Biochemist: The surface this antibody Fv covers is a patch of helices and loops on a DUF3253 domain-containing protein from Actinomycetes.

The target sequence is: MPSGAAPEARWCSGACRRAKLTSLDRELESRLRERLATLSASVTLCPSEIARQVGSDGDGHGDWRELMEPTRRAARRLVAEGVAEITQRGAVVDPSTARGPIRIRPAR

The starting Fv is: VH: DVQLVESGGGLVQPGGSRKLSCAASGFTFSTHDMHWVRQAPEKGLEWVAYIYFNGKKQYYADTVKGRFTISRDNPKNTLFLQMTSLRSEDTAMYYCARDYFGEDGWLTILDVWGAGTTVTVSS VL: DIQLTQSPASLAVSLGQRVTISCRASESLTRYGKEDLQWYQQKPGQPPKLLIYAGSNLQSGVPARFSGSGSGTDFSLNIHPVEEDDIAMYFCQQYRSGVVTFGGGTKLEIK

This is the structural model for those sequences.
């Protein structure tokens, strides 16, 4: 490896990233995956449906609104797996650049 | 038309109890978190409590914890506030308010308010 | 809890003038790229009514002479031109961690 690379960069393999997931992160991902498996390919859901469900059933995670960003992160992980798509106004979007409200649907 | 109508206010002595109701119509009540907000005479707005759309969790202002209980009856489209151990500083107009549900639903946006009901606590 | 400080507490202006009402938060209100700050109008004898949500978004049915601006800890509600119908109290509001907070309010009167 050339010695000119800056050491400030941190990188983490896929397995490393999953090892850093909290139990809440795993629960949100599991609930989202389960819900998507029951939807037809054209049906979308709002992340709030998952966040509100998990927030209602669990303790110690604060109000369900605090689960919105973790749920959006879970959706992005499922997109990377090829299980889900994220849409805005009916069009599939790039999860890394999407701004504002999103919808989630099963991949193809 | 979306409408919220409060009732159950009135005069009560210190230490007394009162239960307020808020009747909702014109929208799917069971999909919205709901709030109580009060306003003392000639004063500003003070948030009191809110309850999840399904009734499973509630949050309270420190000033009312242990004395007030928020609840809802979704089949009857009704929100409640049970008040106990009332004090003179609880004298206020009590409003129920709907928390917005939709694309920006993670923000707390009180988009519909009732006309309020007055509770007066005096000896 | 986050404190919201409004200024001025009251003001009187002539019709047609510009009004700016300030709301300052004790902590940043930016959440996930959005400003969690709402503005309400309360006309005499009426309940509050939503004017502006998420810092700068005008609620449906609210006249364009109302606008909101700001980010982080400093927010403003602007009214221009001021009309007689704008006589009211104005409140800002935020939410954090199960607690809703309102500003102390600003009373607008017409000279």

Numbering runs sequentially along each chain. I call binder residues heavy or light, so untagged residues are the target's. What meets what?

Structural biologist: Heavy CDR2 lies along R52 to W64. Heavy D33 and heavy D99 form salt bridges with R65, heavy CDR3 reaches M68 and P101, and the light chain meets D63, R65, E66 and E69. All structures and binding effects here are computed, and none has been tested experimentally.

Biochemist: The first step is heavy F101V + heavy E103S + light K34P. Heavy F101 rests on R52, heavy E103 rests on P101, and light K34 grazes G100 and P101. Improvement or regression?

Structural biologist: Neither; predicted binding is on par, so the start remains the current lead. Both shortened heavy side chains only graze the target, while light P34 settles against G100 and heavy W106 against P101. Losses and gains may cancel.

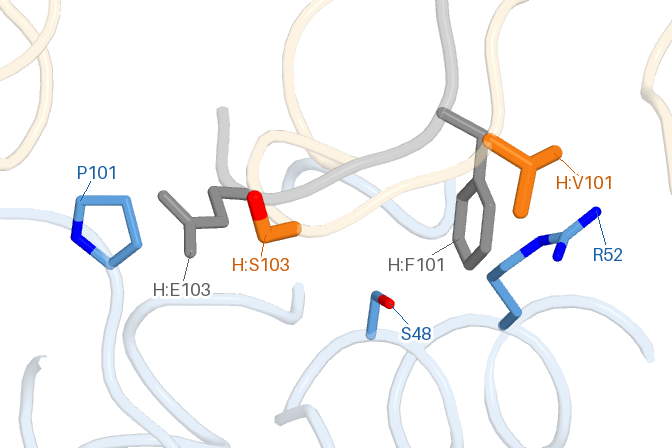
Heavy E103S + heavy F101V near S48, R52 and P101, with old side chains gray, new ones orange and target residues blue. Throughout, dashed lines are the polar contacts of just the one model drawn; the discussion ignores those that don't recur across predictions.

Biochemist: Next is heavy F53W + light Y95F. Heavy F53 lies against R52; light Y95 touches D63 and R65 and hydrogen-bonds to D63. A weaker or stronger partner?

Structural biologist: Stronger, the predictions suggest, and this becomes the current lead. Heavy W53 spans both R52 and S56. Light F95 keeps its packing without the hydrogen bond, and heavy W106 loses a backbone bond to R65. The broader indole may cover the helix better, though either mutation could be responsible.

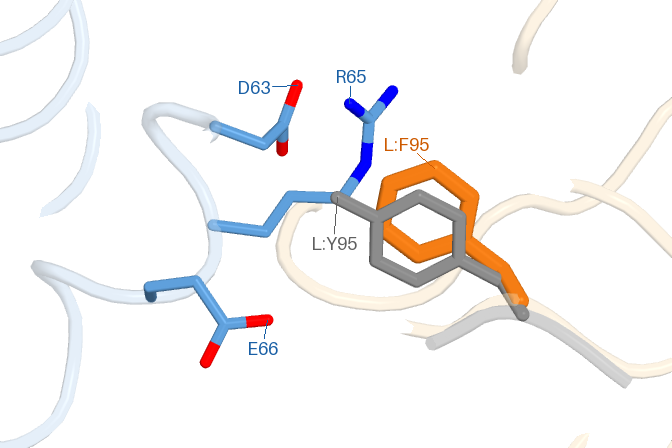
Light Y95F beside D63, R65 and E66.

Biochemist: Now heavy T31D + light K34I + light S97N. Heavy T31 and light S97 bond through their backbones to R52 and E66 respectively, and light K34 skims G100 and P101. Would the Fv lose grip?

Structural biologist: No, its modelled grip stays about the same, and the current lead stands. Both backbone bonds persist. Light I34 presses against G100 and P101, and light N97 against E66, but heavy E103 loses its packing with P101, perhaps offsetting the gains.

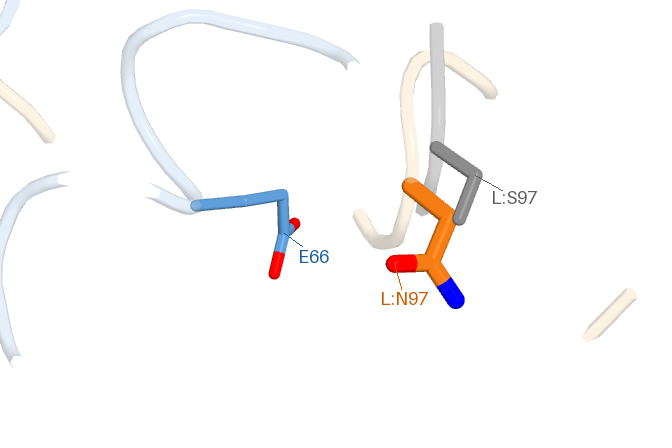
Light S97N beside E66.

Biochemist: Take heavy G102D + heavy T108S + light S97N. Heavy G102 has no consistent contact, heavy T108 hydrogen-bonds to R65, and light S97 has its backbone bond to E66. Would you expect poorer binding?

Structural biologist: No, better binding is predicted, and all three carry forward. Heavy D102 makes no lasting contact and heavy S108 only brushes R65. Light N97 leans on E66 and bonds to the D63 backbone, while heavy Y50 gains a bond to R65 and heavy F101 reaches W64. The loops may seat better together; light S97N also appeared in the previous tie, so I can't credit it alone.

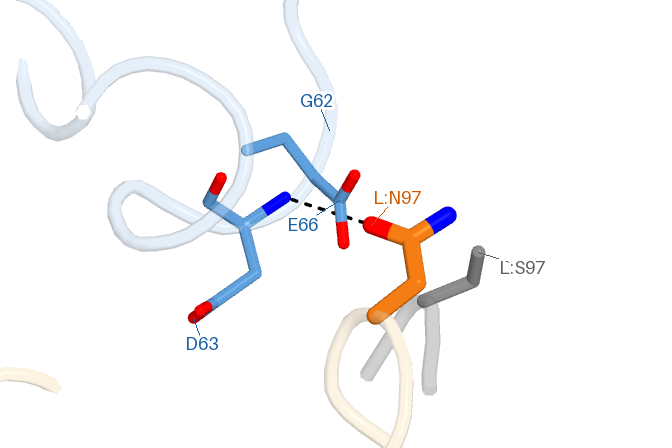
Light S97N among G62, D63 and E66.

Biochemist: Then heavy D33Y + heavy F101D. Heavy D33 hydrogen-bonds to W64 and pairs with R65; heavy F101 lies against R52 and W64. Pick a word: stronger or weaker?

Structural biologist: Much weaker by prediction, so both are dropped. No reliable bound arrangement emerges. Plausibly, removing a partner for R65 while putting charge where a ring was packed disrupts the centre of the interface.

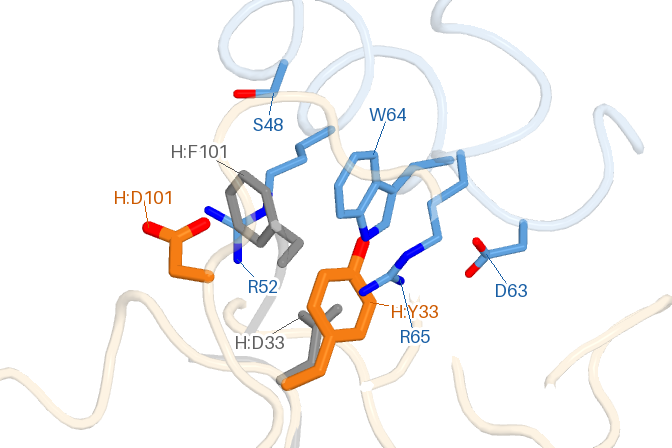
Heavy D33Y + heavy F101D laid onto the earlier design's pose, near R52, W64 and R65.

Biochemist: What about heavy H32Y + heavy W53F + light F95Y? Heavy H32 makes no regular contact, heavy W53 covers R52 and S56, and light F95 touches D63 and R65. Does binding improve or regress?

Structural biologist: A predicted regression; the current lead stays. Heavy Y32 just reaches R52, heavy F53 gives up S56, and light Y95 regains its bond to D63. This undoes the second step's pair, which supports that pair's value, though heavy H32Y could contribute.

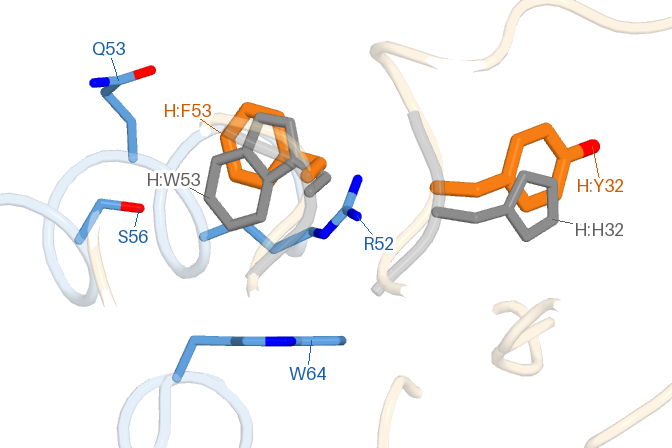
Heavy W53F + heavy H32Y near R52, Q53, S56 and W64.

Biochemist: Next, heavy H32W + light R31N + light N97V. Heavy H32 is essentially free of the target, light R31 forms a salt bridge with E66, and light N97 touches E66 and bonds to the D63 backbone. Weaker or stronger?

Structural biologist: Far weaker, it appears from the modelling, and nothing is kept. The complex cannot be placed with confidence. Losing both a positive charge and an amide beside E66 is a likely cause, but the bulky heavy W32 might also disturb its loop.

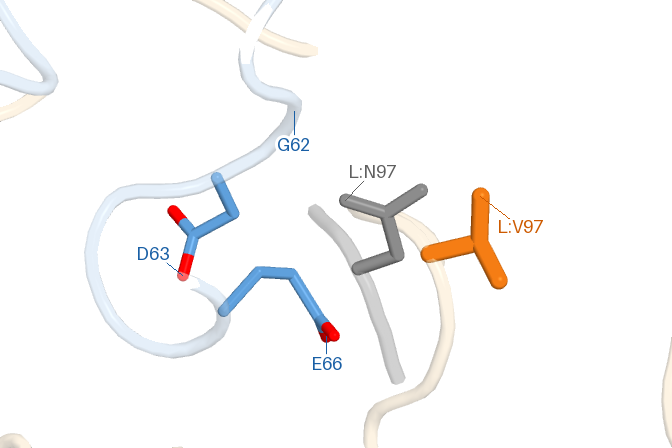
Light N97V laid onto the earlier design's pose, near G62, D63 and E66.

Biochemist: Consider heavy D33E + heavy Y50S. Heavy D33 engages W64 and R65, and heavy Y50 hydrogen-bonds to D63 and R65. Would the grip loosen?

Structural biologist: Yes, it is predicted to loosen, so the current lead holds. Heavy E33 keeps both interactions, but its longer side chain brings negative charge close to D63. Heavy S50 falls short of the target. Repulsion and lost hydrogen bonds could both matter.

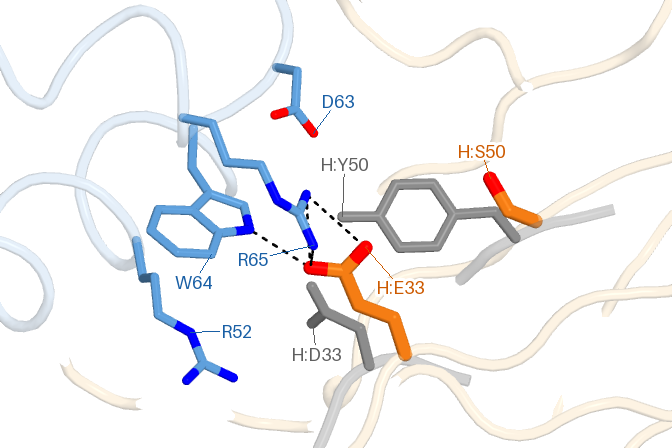
Heavy D33E + heavy Y50S near R52, D63, W64 and R65.

Biochemist: Now heavy T31W + heavy W53Y. Heavy T31 bonds to R52 through its backbone, and heavy W53 lies across R52 and S56. Should we expect it to bind less well?

Structural biologist: Yes, much weaker binding is predicted, and both are discarded. Heavy W31 keeps the backbone bond, heavy Y53 loses S56, and heavy E103 slips off P101. The smaller ring may cover less of the helix, but these contacts hardly explain so large a drop.

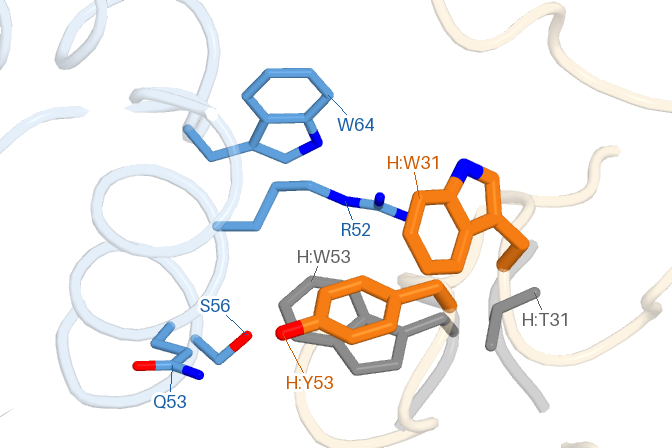
Heavy W53Y + heavy T31W near R52, Q53, S56 and W64.

Biochemist: And heavy T31D alone, where the threonine offers that backbone bond to R52? Stronger or weaker?

Structural biologist: Neither; the prediction is about equal, and heavy T31 stays. The backbone bond persists and no salt bridge to R52 appears, so the added charge seems to find no partner.

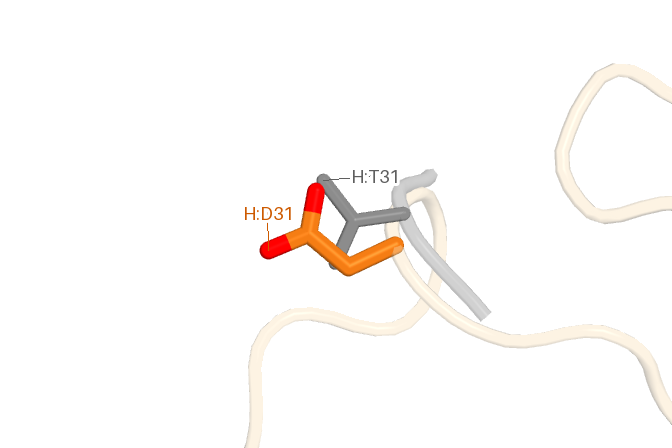
Heavy T31D, with no target residue close enough to be drawn.

Biochemist: Next is heavy G105N. That glycine lightly touches W64, R65 and M68. Is this an improvement or a regression?

Structural biologist: A predicted improvement, and the new current lead. Heavy N105 itself only skims P101, but heavy F101 gains packing with M68, heavy E103 with C46, and heavy K57 with S56. Some hydrogen bonds from heavy CDR2 disappear. I infer an indirect benefit, with the less flexible asparagine favoring a different shape of heavy CDR3.

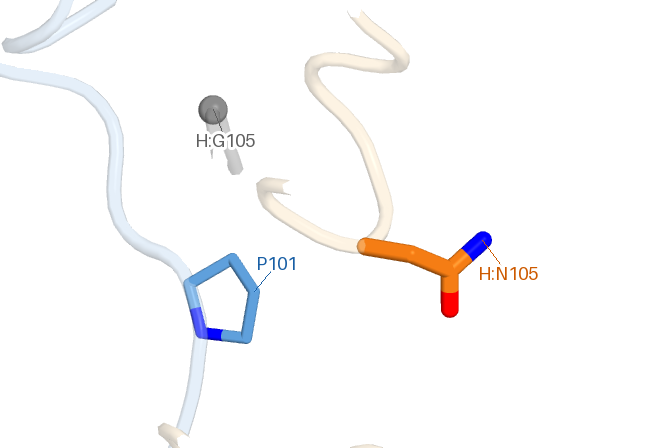
Heavy G105N near P101, with the old binder laid onto the new pose.

Biochemist: Take heavy Y52F + heavy N54D + heavy N105G. Heavy Y52 lies against S56 and W64 and bonds to the W64 backbone, heavy N54 bonds to S56, and heavy N105 skims P101. What kind of partner results, weaker or stronger?

Structural biologist: Weaker, by the models, so the current lead is unchanged. Heavy F52 still packs but lacks the hydroxyl for that bond; heavy D54 keeps its bond to S56. With glycine restored, heavy F101 leaves M68, and heavy E103 loses C46 and a salt bridge to R103. The reversion probably explains part of the decline.

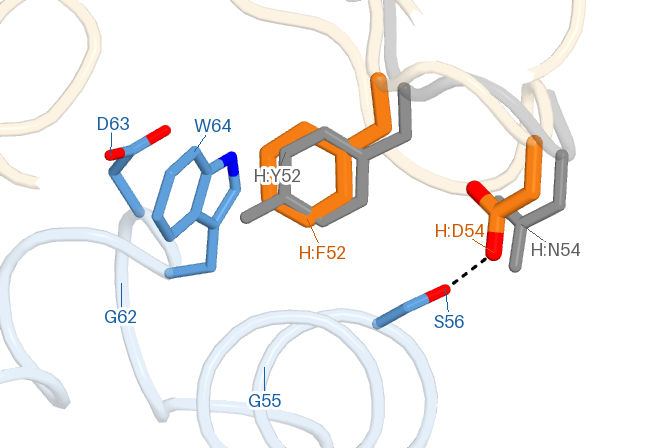
Heavy Y52F + heavy N54D near S56, D63 and W64.

Biochemist: Then heavy T31I + heavy N54D + light F95Y. Heavy T31 has its backbone bond to R52, heavy N54 bonds to S56, and light F95 rests on R65. Would this lose grip?

Structural biologist: Yes, the computed grip loosens, and none is retained. The R52 and S56 bonds survive and light Y95 adds one to D63, yet heavy F101 loses M68 and heavy W106 loses P47. An extra hydrogen bond may not repay lost packing, though the cause isn't isolated.

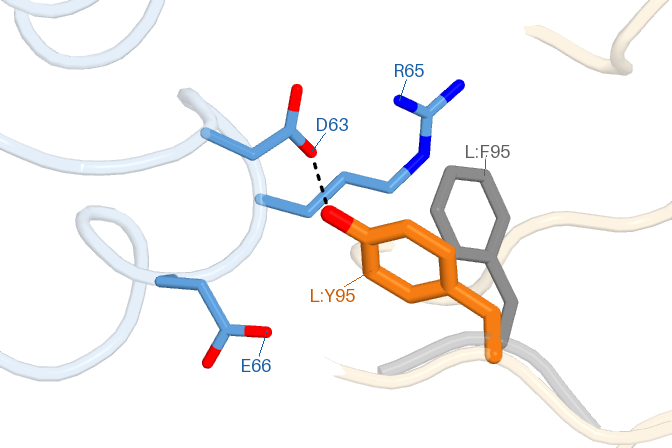
Light F95Y near D63, R65 and E66, with the old binder laid onto the new pose.

Biochemist: Now heavy Y52D + heavy D104E. Heavy Y52 covers S56 and W64 and bonds to the W64 backbone; heavy D104 grazes P101. Is this variant expected to bind less well than the current lead?

Structural biologist: Yes, its predicted binding is weaker, so the current lead remains. Heavy E104 still only grazes P101, while heavy D52 scarcely reaches W64. Heavy Y50 loses its bond to D63, and heavy K56 its salt bridge to D57. A small acid probably substitutes poorly for a ring beside this acidic loop.

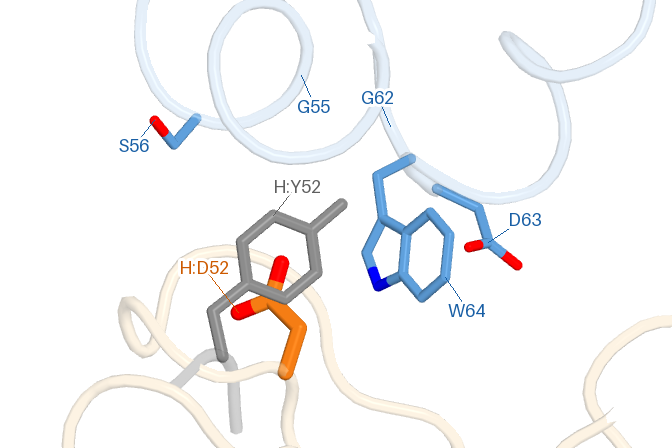
Heavy Y52D near S56, D63 and W64.

Biochemist: Next, heavy D99E + light R31I + light R96Y. Heavy D99 pairs with R65, light R31 pairs with E66, and light R96 brushes E66. Which word fits, stronger or weaker?

Structural biologist: Weaker in the predictions, and all are dropped. Heavy E99 preserves its salt bridge, but neither light-chain replacement maintains contact, and light N97 loses its backbone bond to E66. Stripping positive charge from around E66 is the likeliest explanation.

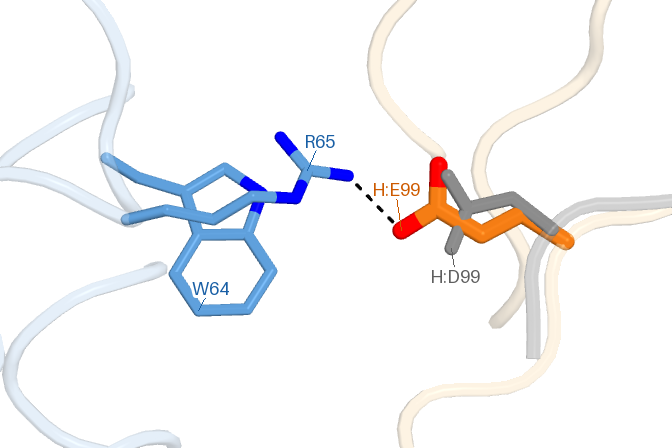
Heavy D99E beside W64 and R65.

Biochemist: What of heavy S108I + light N97S? In the current lead, heavy S108 hydrogen-bonds to R65 and light N97 bonds to E66 through its backbone. Improvement or regression?

Structural biologist: A modelled regression, so neither is adopted. Light S97 keeps the backbone bond. Heavy I108 touches R65 but cannot hydrogen-bond with its side chain, and the heavy K56 bridge to D57 goes. A small hydroxyl may suit the arginine better than a hydrocarbon.

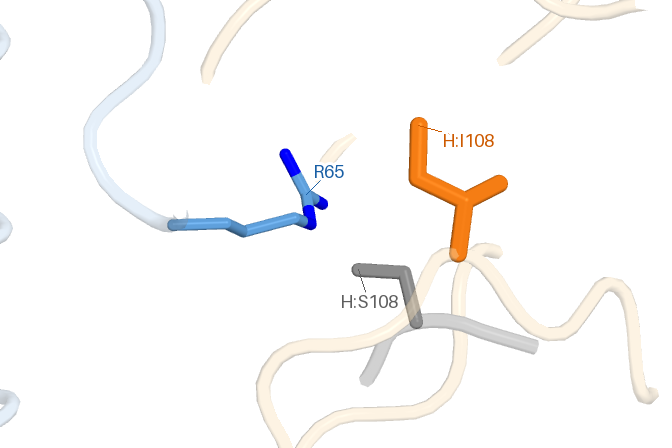
Heavy S108I beside R65, with the old binder laid onto the new pose.

Biochemist: Consider heavy H32D + heavy W106L. Heavy H32 grazes R52, and heavy W106 nestles among P47, M68, R72, P101 and I102. A weaker or stronger partner?

Structural biologist: Weaker, the models suggest, and the current lead stays. Heavy D32 still just grazes R52, while heavy L106 retains only M68 and P101. Leucine seems too small for the largely nonpolar surface the indole fills.

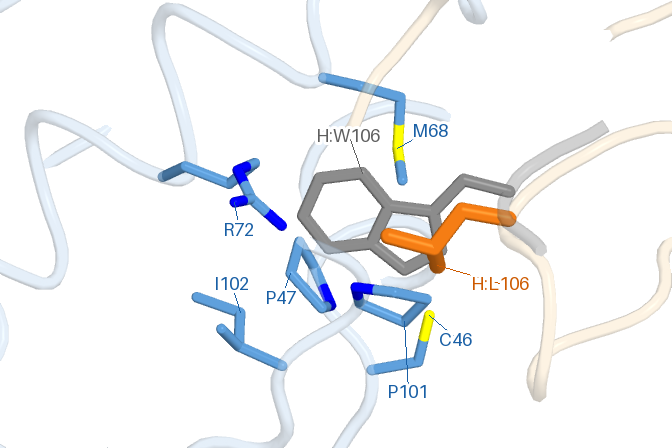
Heavy W106L among P47, M68, R72, P101 and I102.

Biochemist: Which design is best overall?

Structural biologist: The one carrying heavy F53W + heavy G102D + heavy G105N + heavy T108S + light Y95F + light S97N. It is predicted to bind far better than the start, with a confidently modelled interface.

Its sequence is: VH: DVQLVESGGGLVQPGGSRKLSCAASGFTFSTHDMHWVRQAPEKGLEWVAYIYWNGKKQYYADTVKGRFTISRDNPKNTLFLQMTSLRSEDTAMYYCARDYFDEDNWLSILDVWGAGTTVTVSS VL: DIQLTQSPASLAVSLGQRVTISCRASESLTRYGKEDLQWYQQKPGQPPKLLIYAGSNLQSGVPARFSGSGSGTDFSLNIHPVEEDDIAMYFCQQFRNGVVTFGGGTKLEIK

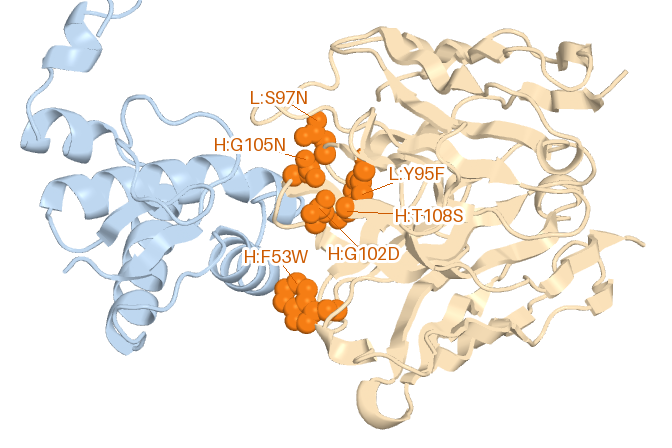
The final complex, with the target pale blue, the binder pale orange and side chains that differ from the start as orange spheres.

Biochemist: So what does this target want from a binder?

Structural biologist: The predictions favor matched charges surrounded by aromatic packing. R65 suits the acids at heavy D33 and heavy D99, with a small hydroxyl at heavy S108 and a ring at light F95. E66 suits the positive light R31, with light N97 alongside. Heavy Y50 and heavy Y52 supply hydrogen bonds around D63 and W64, heavy W53 spans R52 and S56, heavy F101 covers W64 and M68, and heavy W106 fills the surface between P47 and I102. Asparagine is favored over glycine at heavy 105, the only gain traced to a single mutation.

The predictions discourage shrinking heavy Y52, heavy W53 or heavy W106, pushing negative charge toward D63, and removing the charged partners of R65 or E66. Those cautions rest on combined mutations, so each position's share remains an inference.